The target was VacJ from Betaproteobacteria: MFEVNRSIALLRPQAPFLAWLKSLPGGIDPQLTLDALSADCNALLIPPAEDADDARRFVQQRYRQLFEAELADWCEDESLWPQNISPNLFQQWFRVEIHSVLTDLVEEPLEREAFAPLDLDGRAE

The starting binder was a nanobody, numbered sequentially rather than by an antibody scheme: QLQLVESGGGLVQAGGSMRLSCAASRNVYRYPMGWHRQAPGKQRELVAKIHGDIKFYADSVKGRFTISRDNTKNTVYLQMNSLKVEDTAVYYCAAKLRGRSPTYWGQGTQVTVSS

A model of the two together, with the target as the first chain:
Amino acid sequence: MFEVNRSIALLRPQAPFLAWLKSLPGGIDPQLTLDALSADCNALLIPPAEDADDARRFVQQRYRQLFEAELADWCEDESLWPQNISPNLFQQWFRVEIHSVLTDLVEEPLEREAFAPLDLDGRAE
Amino acid sequence: QLQLVESGGGLVQAGGSMRLSCAASRNVYRYPMGWHRQAPGKQRELVAKIHGDIKFYADSVKGRFTISRDNTKNTVYLQMNSLKVEDTAVYYCAAKLRGRSPTYWGQGTQVTVSS
Repeated sequence: MFEVNRSIALLRPQAPFLAWLKSLPGGIDPQLTLDALSADCNALLIPPAEDADDARRFVQQRYRQLFEAELADWCEDESLWPQNISPNLFQQWFRVEIHSVLTDLVEEPLEREAFAPLDLDGRAE
Repeated sequence: QLQLVESGGGLVQAGGSMRLSCAASRNVYRYPMGWHRQAPGKQRELVAKIHGDIKFYADSVKGRFTISRDNTKNTVYLQMNSLKVEDTAVYYCAAKLRGRSPTYWGQGTQVTVSS
């Protein structure tokens, strides 16, 4: 077993995200619950969390990338996304849940493959 | 990378049923997957999507089509019942690995519904 130089943040969807999903054109199950939506949340590797507020701030500073990634997973039509993506909106739609201890049970080293999120300093094309 | 291979298409009479399969070259358990279709002269449209256990259907197929996933086989299915002539199209499997990553597409399988 290995200790790693990372903590974890779970990105838990909240009621506004569920309401948005139910508002999309098409046939998402109207009986979908927040618990069902949260059963398999996006887990983010973050720097070691010695202070939960600092760890949440690390995530919140990246709100646009994270928000847009979650929206894109469910709806590729950006005209249907919330128009004023902001740190406050992100905090309403997601709860950031910090877990400081991360144990690696796999003997093989962690491997990473880059995927290309759009540069958030520039405009997404 | 990720490869998707569709199968199960063909010719079927209106009112009939057909099941499409999409085999992925690696584990896609945690990724959104779905089916799109493109009829001649029309734009590609979403038919059904599965994200975790959550399913989404286009209004035109709701109640007639069912999407499902077998994670042990890395395979997504589209069960199509009560087929109509307007369901005639090339059906494409799609997967999105996360975020704003490109969508991976299969090569498509033809479904032809005759009256």

All structures and effects on binding were computed rather than measured, with each outcome reflecting how a structure prediction model judged the interface.

The first round made I54Q/R100K in the binder, and the variant ranked far worse than the starting design. In CDR2, I54 had nestled among the target's hydrophobic I28, L32, L37 and W74. In CDR3, R100 had formed salt bridges with the target's E68 and E78 and rested on its W81. Polar glutamine was probably a poor match for the hydrophobic patch, while lysine kept arginine's charge without its flat guanidinium group. The model could not place the variant reliably, and the starting sequence remained the working design.

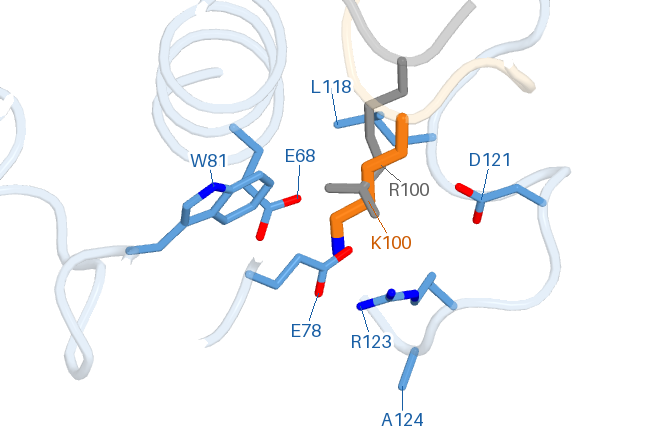
R100K with target E68, E78 and W81; close-ups show the old side chain in gray, the new one in orange and target residues in blue. In every panel, a dashed line is a polar contact in that particular model; only those that persist from model to model count as bonds in the text.

G52N/F56L, both in CDR2, ranked about the same and was not kept. Where glycine had made no lasting contact, N52 hydrogen-bonded to the backbone of the target's D40. F56 had covered the target's P25, G26 and I28, whereas the smaller leucine only grazed its G27. A gain at one position may have offset a loss at the other.

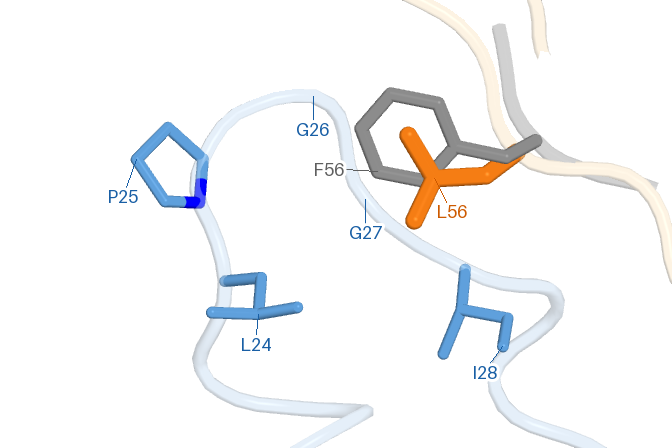
F56L with the target stretch from L24 to I28.

With R100L/S101I in CDR3, the binder was far less likely to bind, by the model, and the pair was dropped. Leucine could not reproduce arginine's salt bridges to the target's E68 and E78, and isoleucine added bulk where serine had just brushed the target's F115. Losing a positive charge beside acidic residues was a plausible cause, though no dependable pose emerged to support it.

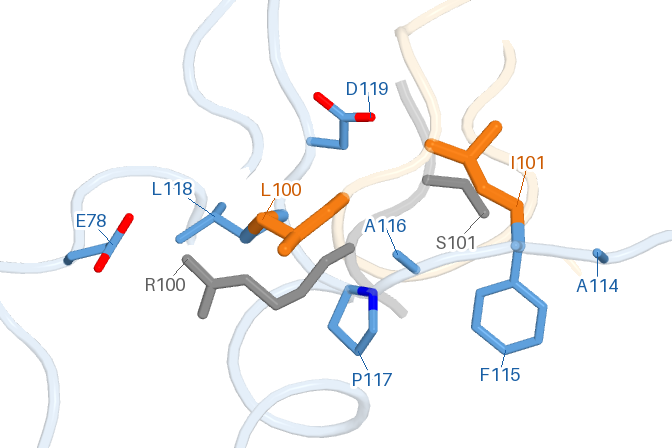
R100L/S101I with target E78 and A114 through D119.

Round four, Y29N/I54L/Y57I/R98K, ranked far worse and was discarded. Y29 in CDR1 had only skimmed the target's D40, but the other positions had firmer roles: I54 sat in the hydrophobic patch, Y57 shared a backbone hydrogen bond with the target's G27, and R98 paired with the target's D73. With the variant's placement uncertain and all three CDRs altered, no single substitution could be blamed.

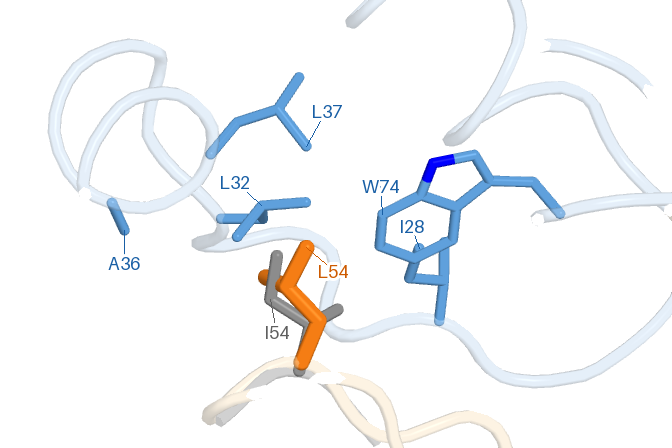
I54L, laid onto the earlier design's pose, with target I28, L32, L37 and W74.

F56T/S101W came next and also ranked far worse, leaving the working design unchanged. Threonine removed the ring that had lain against the target's P25, G26 and I28, while tryptophan replaced a small serine near the target's F115. Lost hydrophobic surface in CDR2 or crowding in CDR3 could have been responsible, but the model gave no trustworthy arrangement to distinguish them.

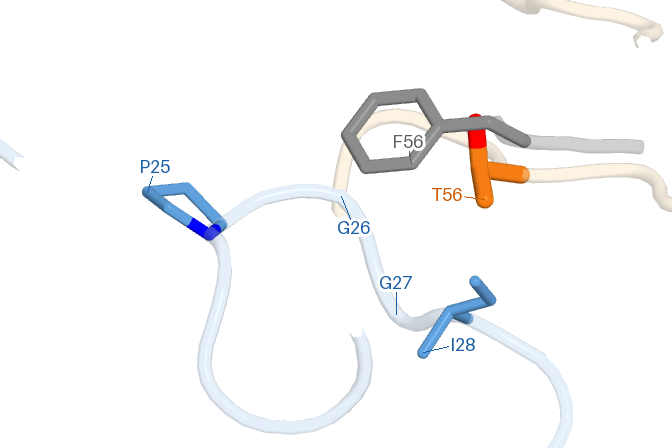
F56T with target P25, G26, G27 and I28.

The model judged F56L/R98P/G99L/R100H far less likely to bind, and the set was rejected. Besides trimming position 56, it rewrote the CDR3 stretch in which R98 and the G99 backbone had held the target's D73, and R100 had reached the target's E68 and E78. The new contacts could not be determined. Since F56L had been tolerated in round two, suspicion fell on CDR3, which lost positive charge and probably flexibility.

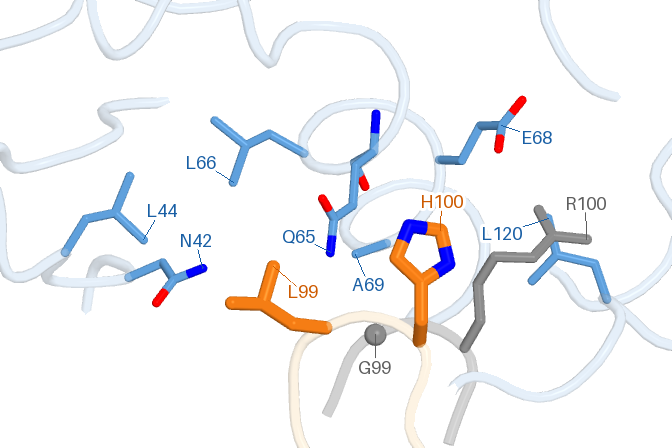
G99L/R100H with target N42, Q65, E68 and A69.

In round seven, Y29K/P32H in CDR1 left the ranking essentially unchanged and was not adopted. K29 gave up tyrosine's faint contact with the target's D40. P32 had leaned on the target's D73, and histidine kept that contact, hydrogen-bonded to the same residue's backbone and reached the target's W74. Losses elsewhere may have cancelled this gain: the binder's H51, R100 and T103 let go of the target's D73, W81 and E76, respectively.

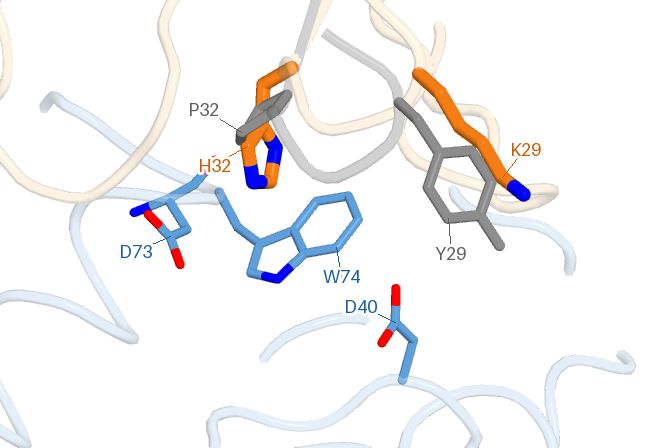
Y29K/P32H with target D40, D73 and W74.

H51K/F56L/R98M/T103Y ranked better and became the working design. In CDR2, H51 had simply rested against the target's D73 and W74, whereas lysine made a salt bridge to the aspartate while still touching the tryptophan. M98 surrendered arginine's bridge to that aspartate and settled on the target's F115, and L56 lay against the target's G27 and I28. Y103 preserved threonine's hydrogen bond to the target's E76 and added packing against it.

The binder's K49 also gained a salt bridge to that glutamate and packing on the target's W74, although G99 lost its backbone hydrogen bond. Meeting this acidic surface with CDR2 lysines plausibly helped, but no substitution was tested alone.

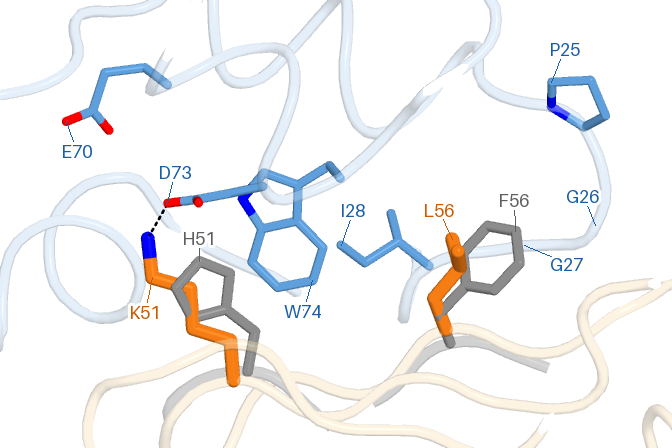
H51K/F56L with target G27, I28, D73 and W74.

Round nine introduced K55A/G99L, which ranked worse and was set aside. K55 in CDR2 had been only loosely associated with the target's G27 to D29, and alanine was similarly peripheral. L99 pressed against the target's Q65 and A69, where glycine had made only glancing contacts. Meanwhile, the binder's K49 lost its bridge to the target's E76, and K96 came away from the target's A72. In this background, accommodating leucine may have cost more than it returned.

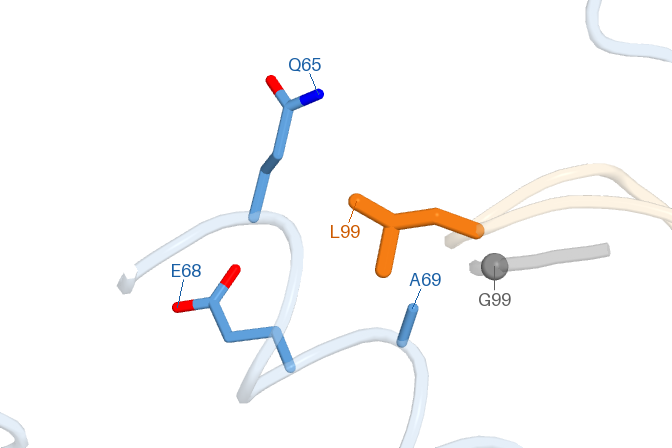
G99L with target Q65, E68 and A69.

R30K/P32G made binding more likely, by the model, and both CDR1 substitutions were carried forward. R30 had by then been only lightly touching the target's D40 and C41, and P32 had sat on the target's D73. Neither replacement made a steady contact. The binder's G99 regained its backbone hydrogen bond to the target's D73, while the K49 salt bridge and K96 packing disappeared, just as in the previous round. Those losses therefore did not track the outcome. Glycine may have let the loops settle differently, but the contacts did not clearly explain the improvement.

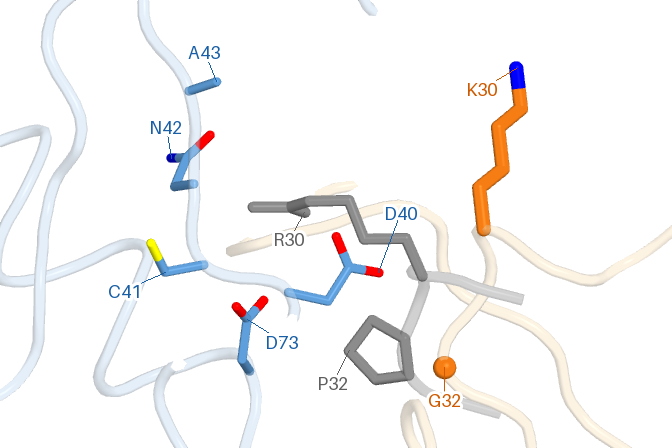
R30K/P32G with target D40, C41 and D73.

Y29R/I54L/Y57L/Y103M ranked far worse than the new working design and was abandoned. L54 still met the target's L32 and W74 but missed its I28 and L37, suggesting that isoleucine's shape mattered as well as its hydrophobicity. L57 lost the backbone hydrogen bond to the target's G27. M103, lacking a hydroxyl, scarcely reached the target's E76, and R29 found no stable partner. The damage could have come from several of these sites.

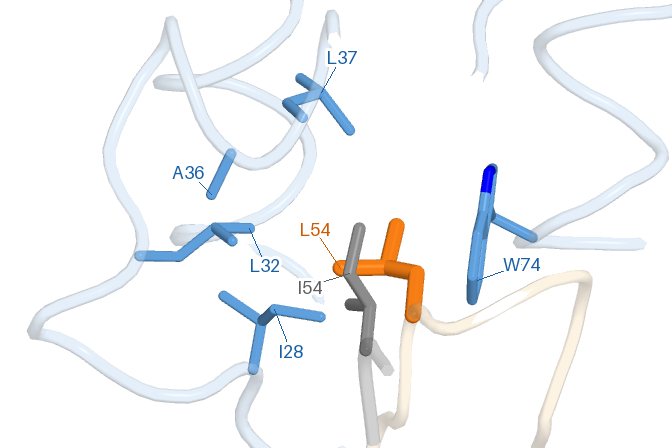
I54L with target I28, L32, A36, L37 and W74.

In round twelve, K55F/G99R ranked far worse and was not retained. F55 stayed as marginal as lysine had been. R99 exchanged glycine's backbone hydrogen bond for salt bridges with the target's E70 and D73 and contact with its A69. However, the binder shifted, separating its K62, K96 and M98 from their partners on the target, G27, A72 and F115. The new charge pairs apparently did not compensate for that wider disturbance.

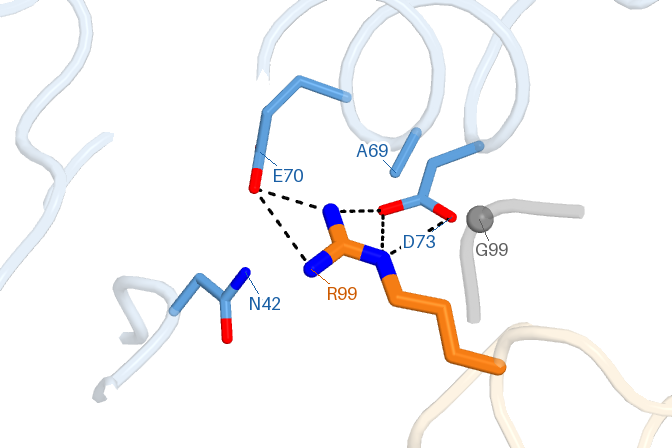
G99R, with the old binder laid onto the new pose, beside target N42, A69, E70 and D73.

Predicted binding was far less likely with I54M/K55T, so the working design stood. Methionine kept isoleucine's contacts with the target's L32, L37 and W74 but lost its I28, while T55 remained at the fringe. The binder's L56 gained contact with the target's W74, yet Y57 and K62 both released the target's G27. This suggested that a close fit at position 54 helped hold the neighbouring target loop against the binder.

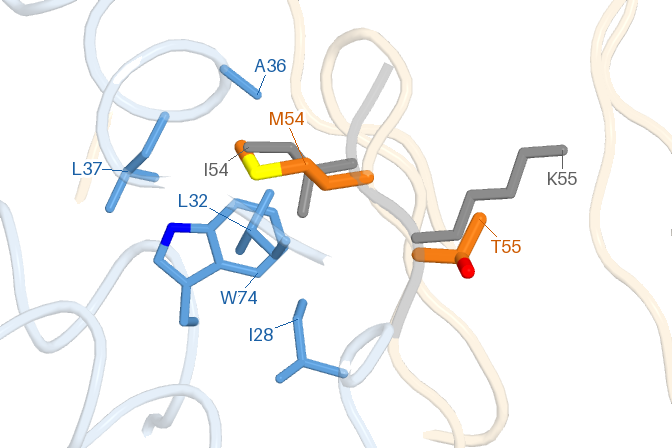
I54M/K55T with target I28, L32, L37 and W74.

I54W/Y57L likewise ranked far worse and was dropped. Tryptophan may have been too bulky for the space isoleucine had occupied among the target's I28, L32, L37 and W74. Y57L had also accompanied the loss of the backbone bond to the target's G27 in round eleven, so either substitution could have contributed. The modelled complex was too uncertain to read.

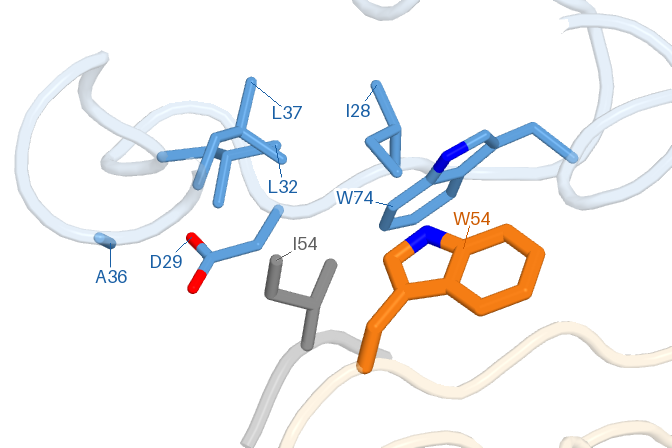
I54W with target I28, D29, L32, L37 and W74.

Round fifteen tried P102S/Y103H in CDR3, which ranked about level with the working design and was not taken up. Serine lost proline's contact with the target's A116, and histidine only approached the target's E76, to which tyrosine had hydrogen-bonded. Among other rearrangements, the binder's M98 moved from the target's F115 to its A69, and K51 added packing on the target's D73. Either such contacts compensated, or positions 102 and 103 contributed less than their contacts implied.

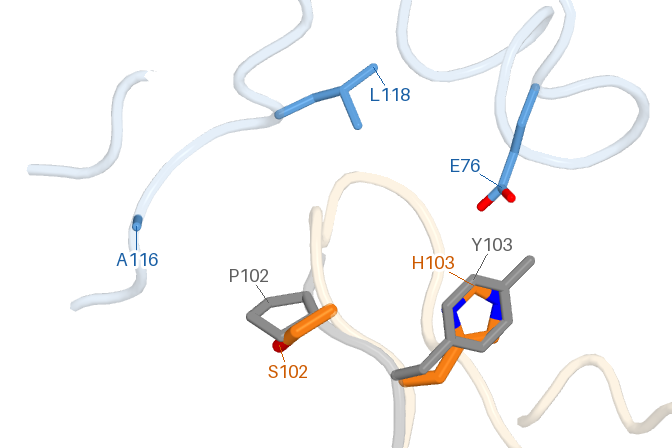
P102S/Y103H with target E76, A116 and L118.

D53T/K55A in CDR2 ranked better and was incorporated into the working design. Position 53 had no persistent target contact before or after, and position 55 continued to skirt the target's G27, I28 and D29. The visible gain was a hydrogen bond from the binder's framework residue K62 to the backbone of the target's G26. Removing the charges flanking I54 may have helped the loop sit more favorably, although direct contacts offered little explanation.

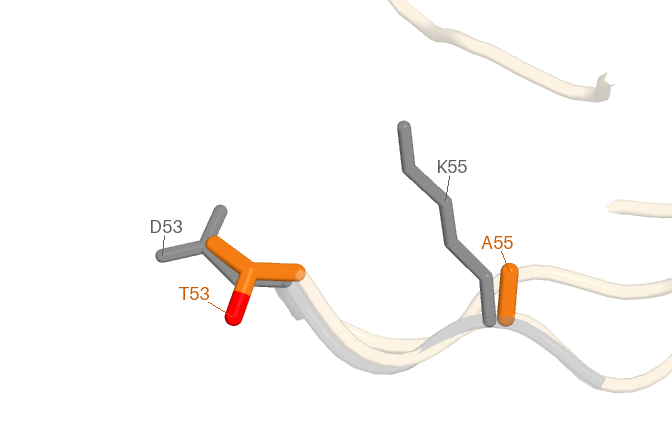
D53T/K55A, with no target residue close enough to be drawn.

By the model, I54L/Y104W was far less likely to bind, and it went no further. As in round eleven, leucine held the target's L32 and W74 but lost its I28 and L37. W104 in CDR3 reached the target's A124, where tyrosine had lacked a regular partner. The pose moved, and the binder's Y57, D59 and K62 lost contacts with the target's G26 and G27. The repeated pattern pointed toward leucine, without clearing the tryptophan.

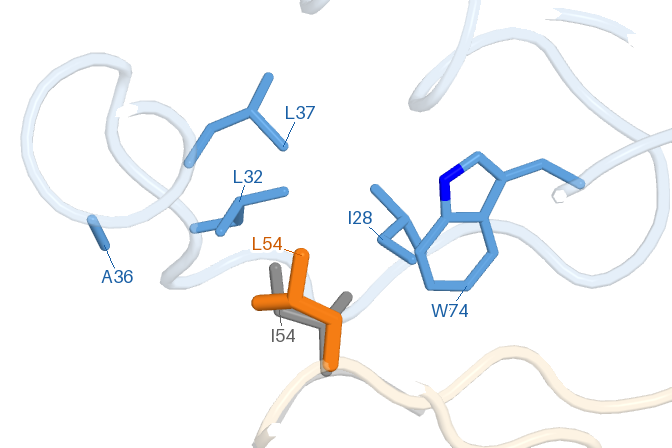
I54L beside target I28, L32, A36, L37 and W74.

Round eighteen, I54Y/Y104N, ranked far worse and was also rejected. No credible pose was found. Because Y104 had made no steady contact, the likelier cause was the large, hydroxyl-bearing ring placed where I54 had fitted the target's hydrophobic patch, although an effect of asparagine on the shape of CDR3 remained possible.

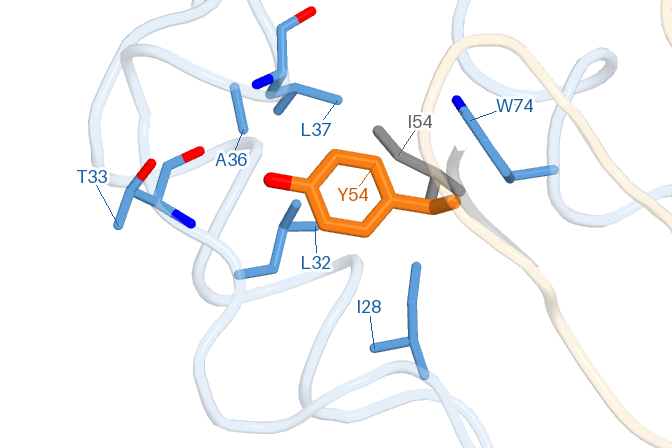
I54Y, laid onto the earlier design's pose, with target I28, L32, L37 and W74.

G32I/G99L ranked better and became the working design. I32 restored CDR1 packing on the target's D73, which glycine had lacked. L99 spread across the target's N42, A69 and E70 while keeping the backbone hydrogen bond to its D73. The pose shifted, and the binder's K96 traded the target's A72 and E76 for a salt bridge to its D73. K49 gained a hydrogen bond to the backbone of the target's W74, and R100 replaced M98 against the target's F115. G99L had been part of a worse variant in round nine, so its value probably depended on the surrounding residues, possibly including I32.

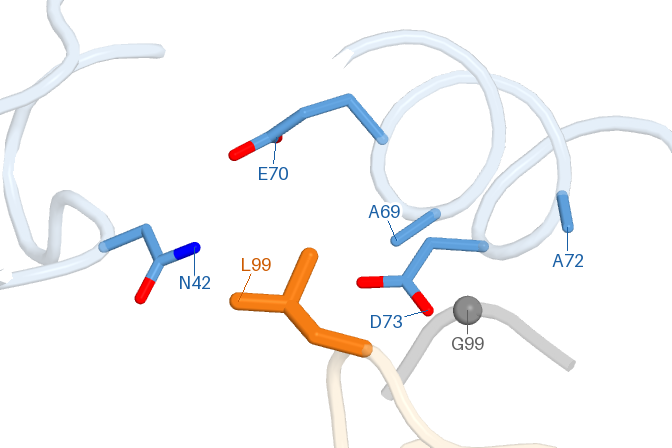
G99L with target N42, A69, E70, A72 and D73.

That design was the best overall, ranking far better than the start with a confidently predicted interface. It carried R30K/P32I/H51K/D53T/K55A/F56L/R98M/G99L/T103Y: QLQLVESGGGLVQAGGSMRLSCAASRNVYKYIMGWHRQAPGKQRELVAKIKGTIALYADSVKGRFTISRDNTKNTVYLQMNSLKVEDTAVYYCAAKLMLRSPYYWGQGTQVTVSS

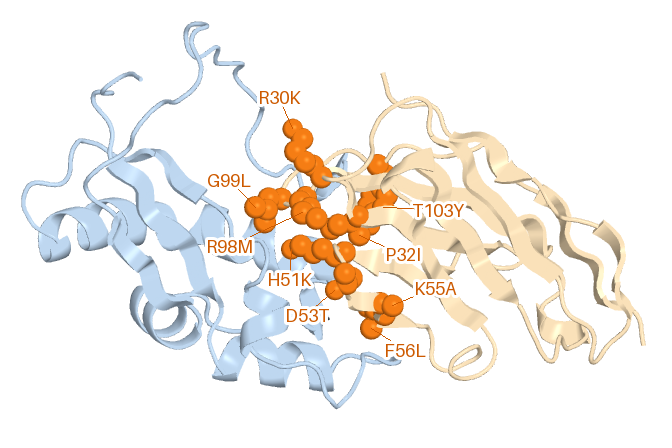
The whole final complex, with the target in pale blue, the binder in pale orange and side chains that differ from the start as orange spheres.

Taken together, the predictions favored isoleucine at binder position 54, seated among the target's I28, L32, L37 and W74. Every variant with glutamine, leucine, methionine, tryptophan or tyrosine there ranked far worse, although each carried other substitutions. Alongside it, the binder's Y57 backbone, D59 and K62 held the target's G26 and G27, and leucine sufficed at position 56. Variants that lost the backbone bond from position 57 fared badly.

Around the target's D73 and W74, the predictions favored lysines supported by hydrophobic packing. The binder's K51 and K96 supplied salt bridges, K49 bonded to the target backbone, and I32 and L99 provided aliphatic surface. Further along CDR3, R100 lay on the target's F115, S101 met the target's L118 and the backbone of its D119, and Y103 rested on the target's E76. Arginine at 100 and serine at 101 looked safest left alone, since all variants replacing them ranked far worse, whereas positions 102 and 103 tolerated serine and histidine.

The predictions did not favor new contacts that came at the expense of the G26 to I28 target loop, as in the variants with binder R99 or W104. The shift in pose that accompanied a better ranking left both that loop and the hydrophobic patch engaged.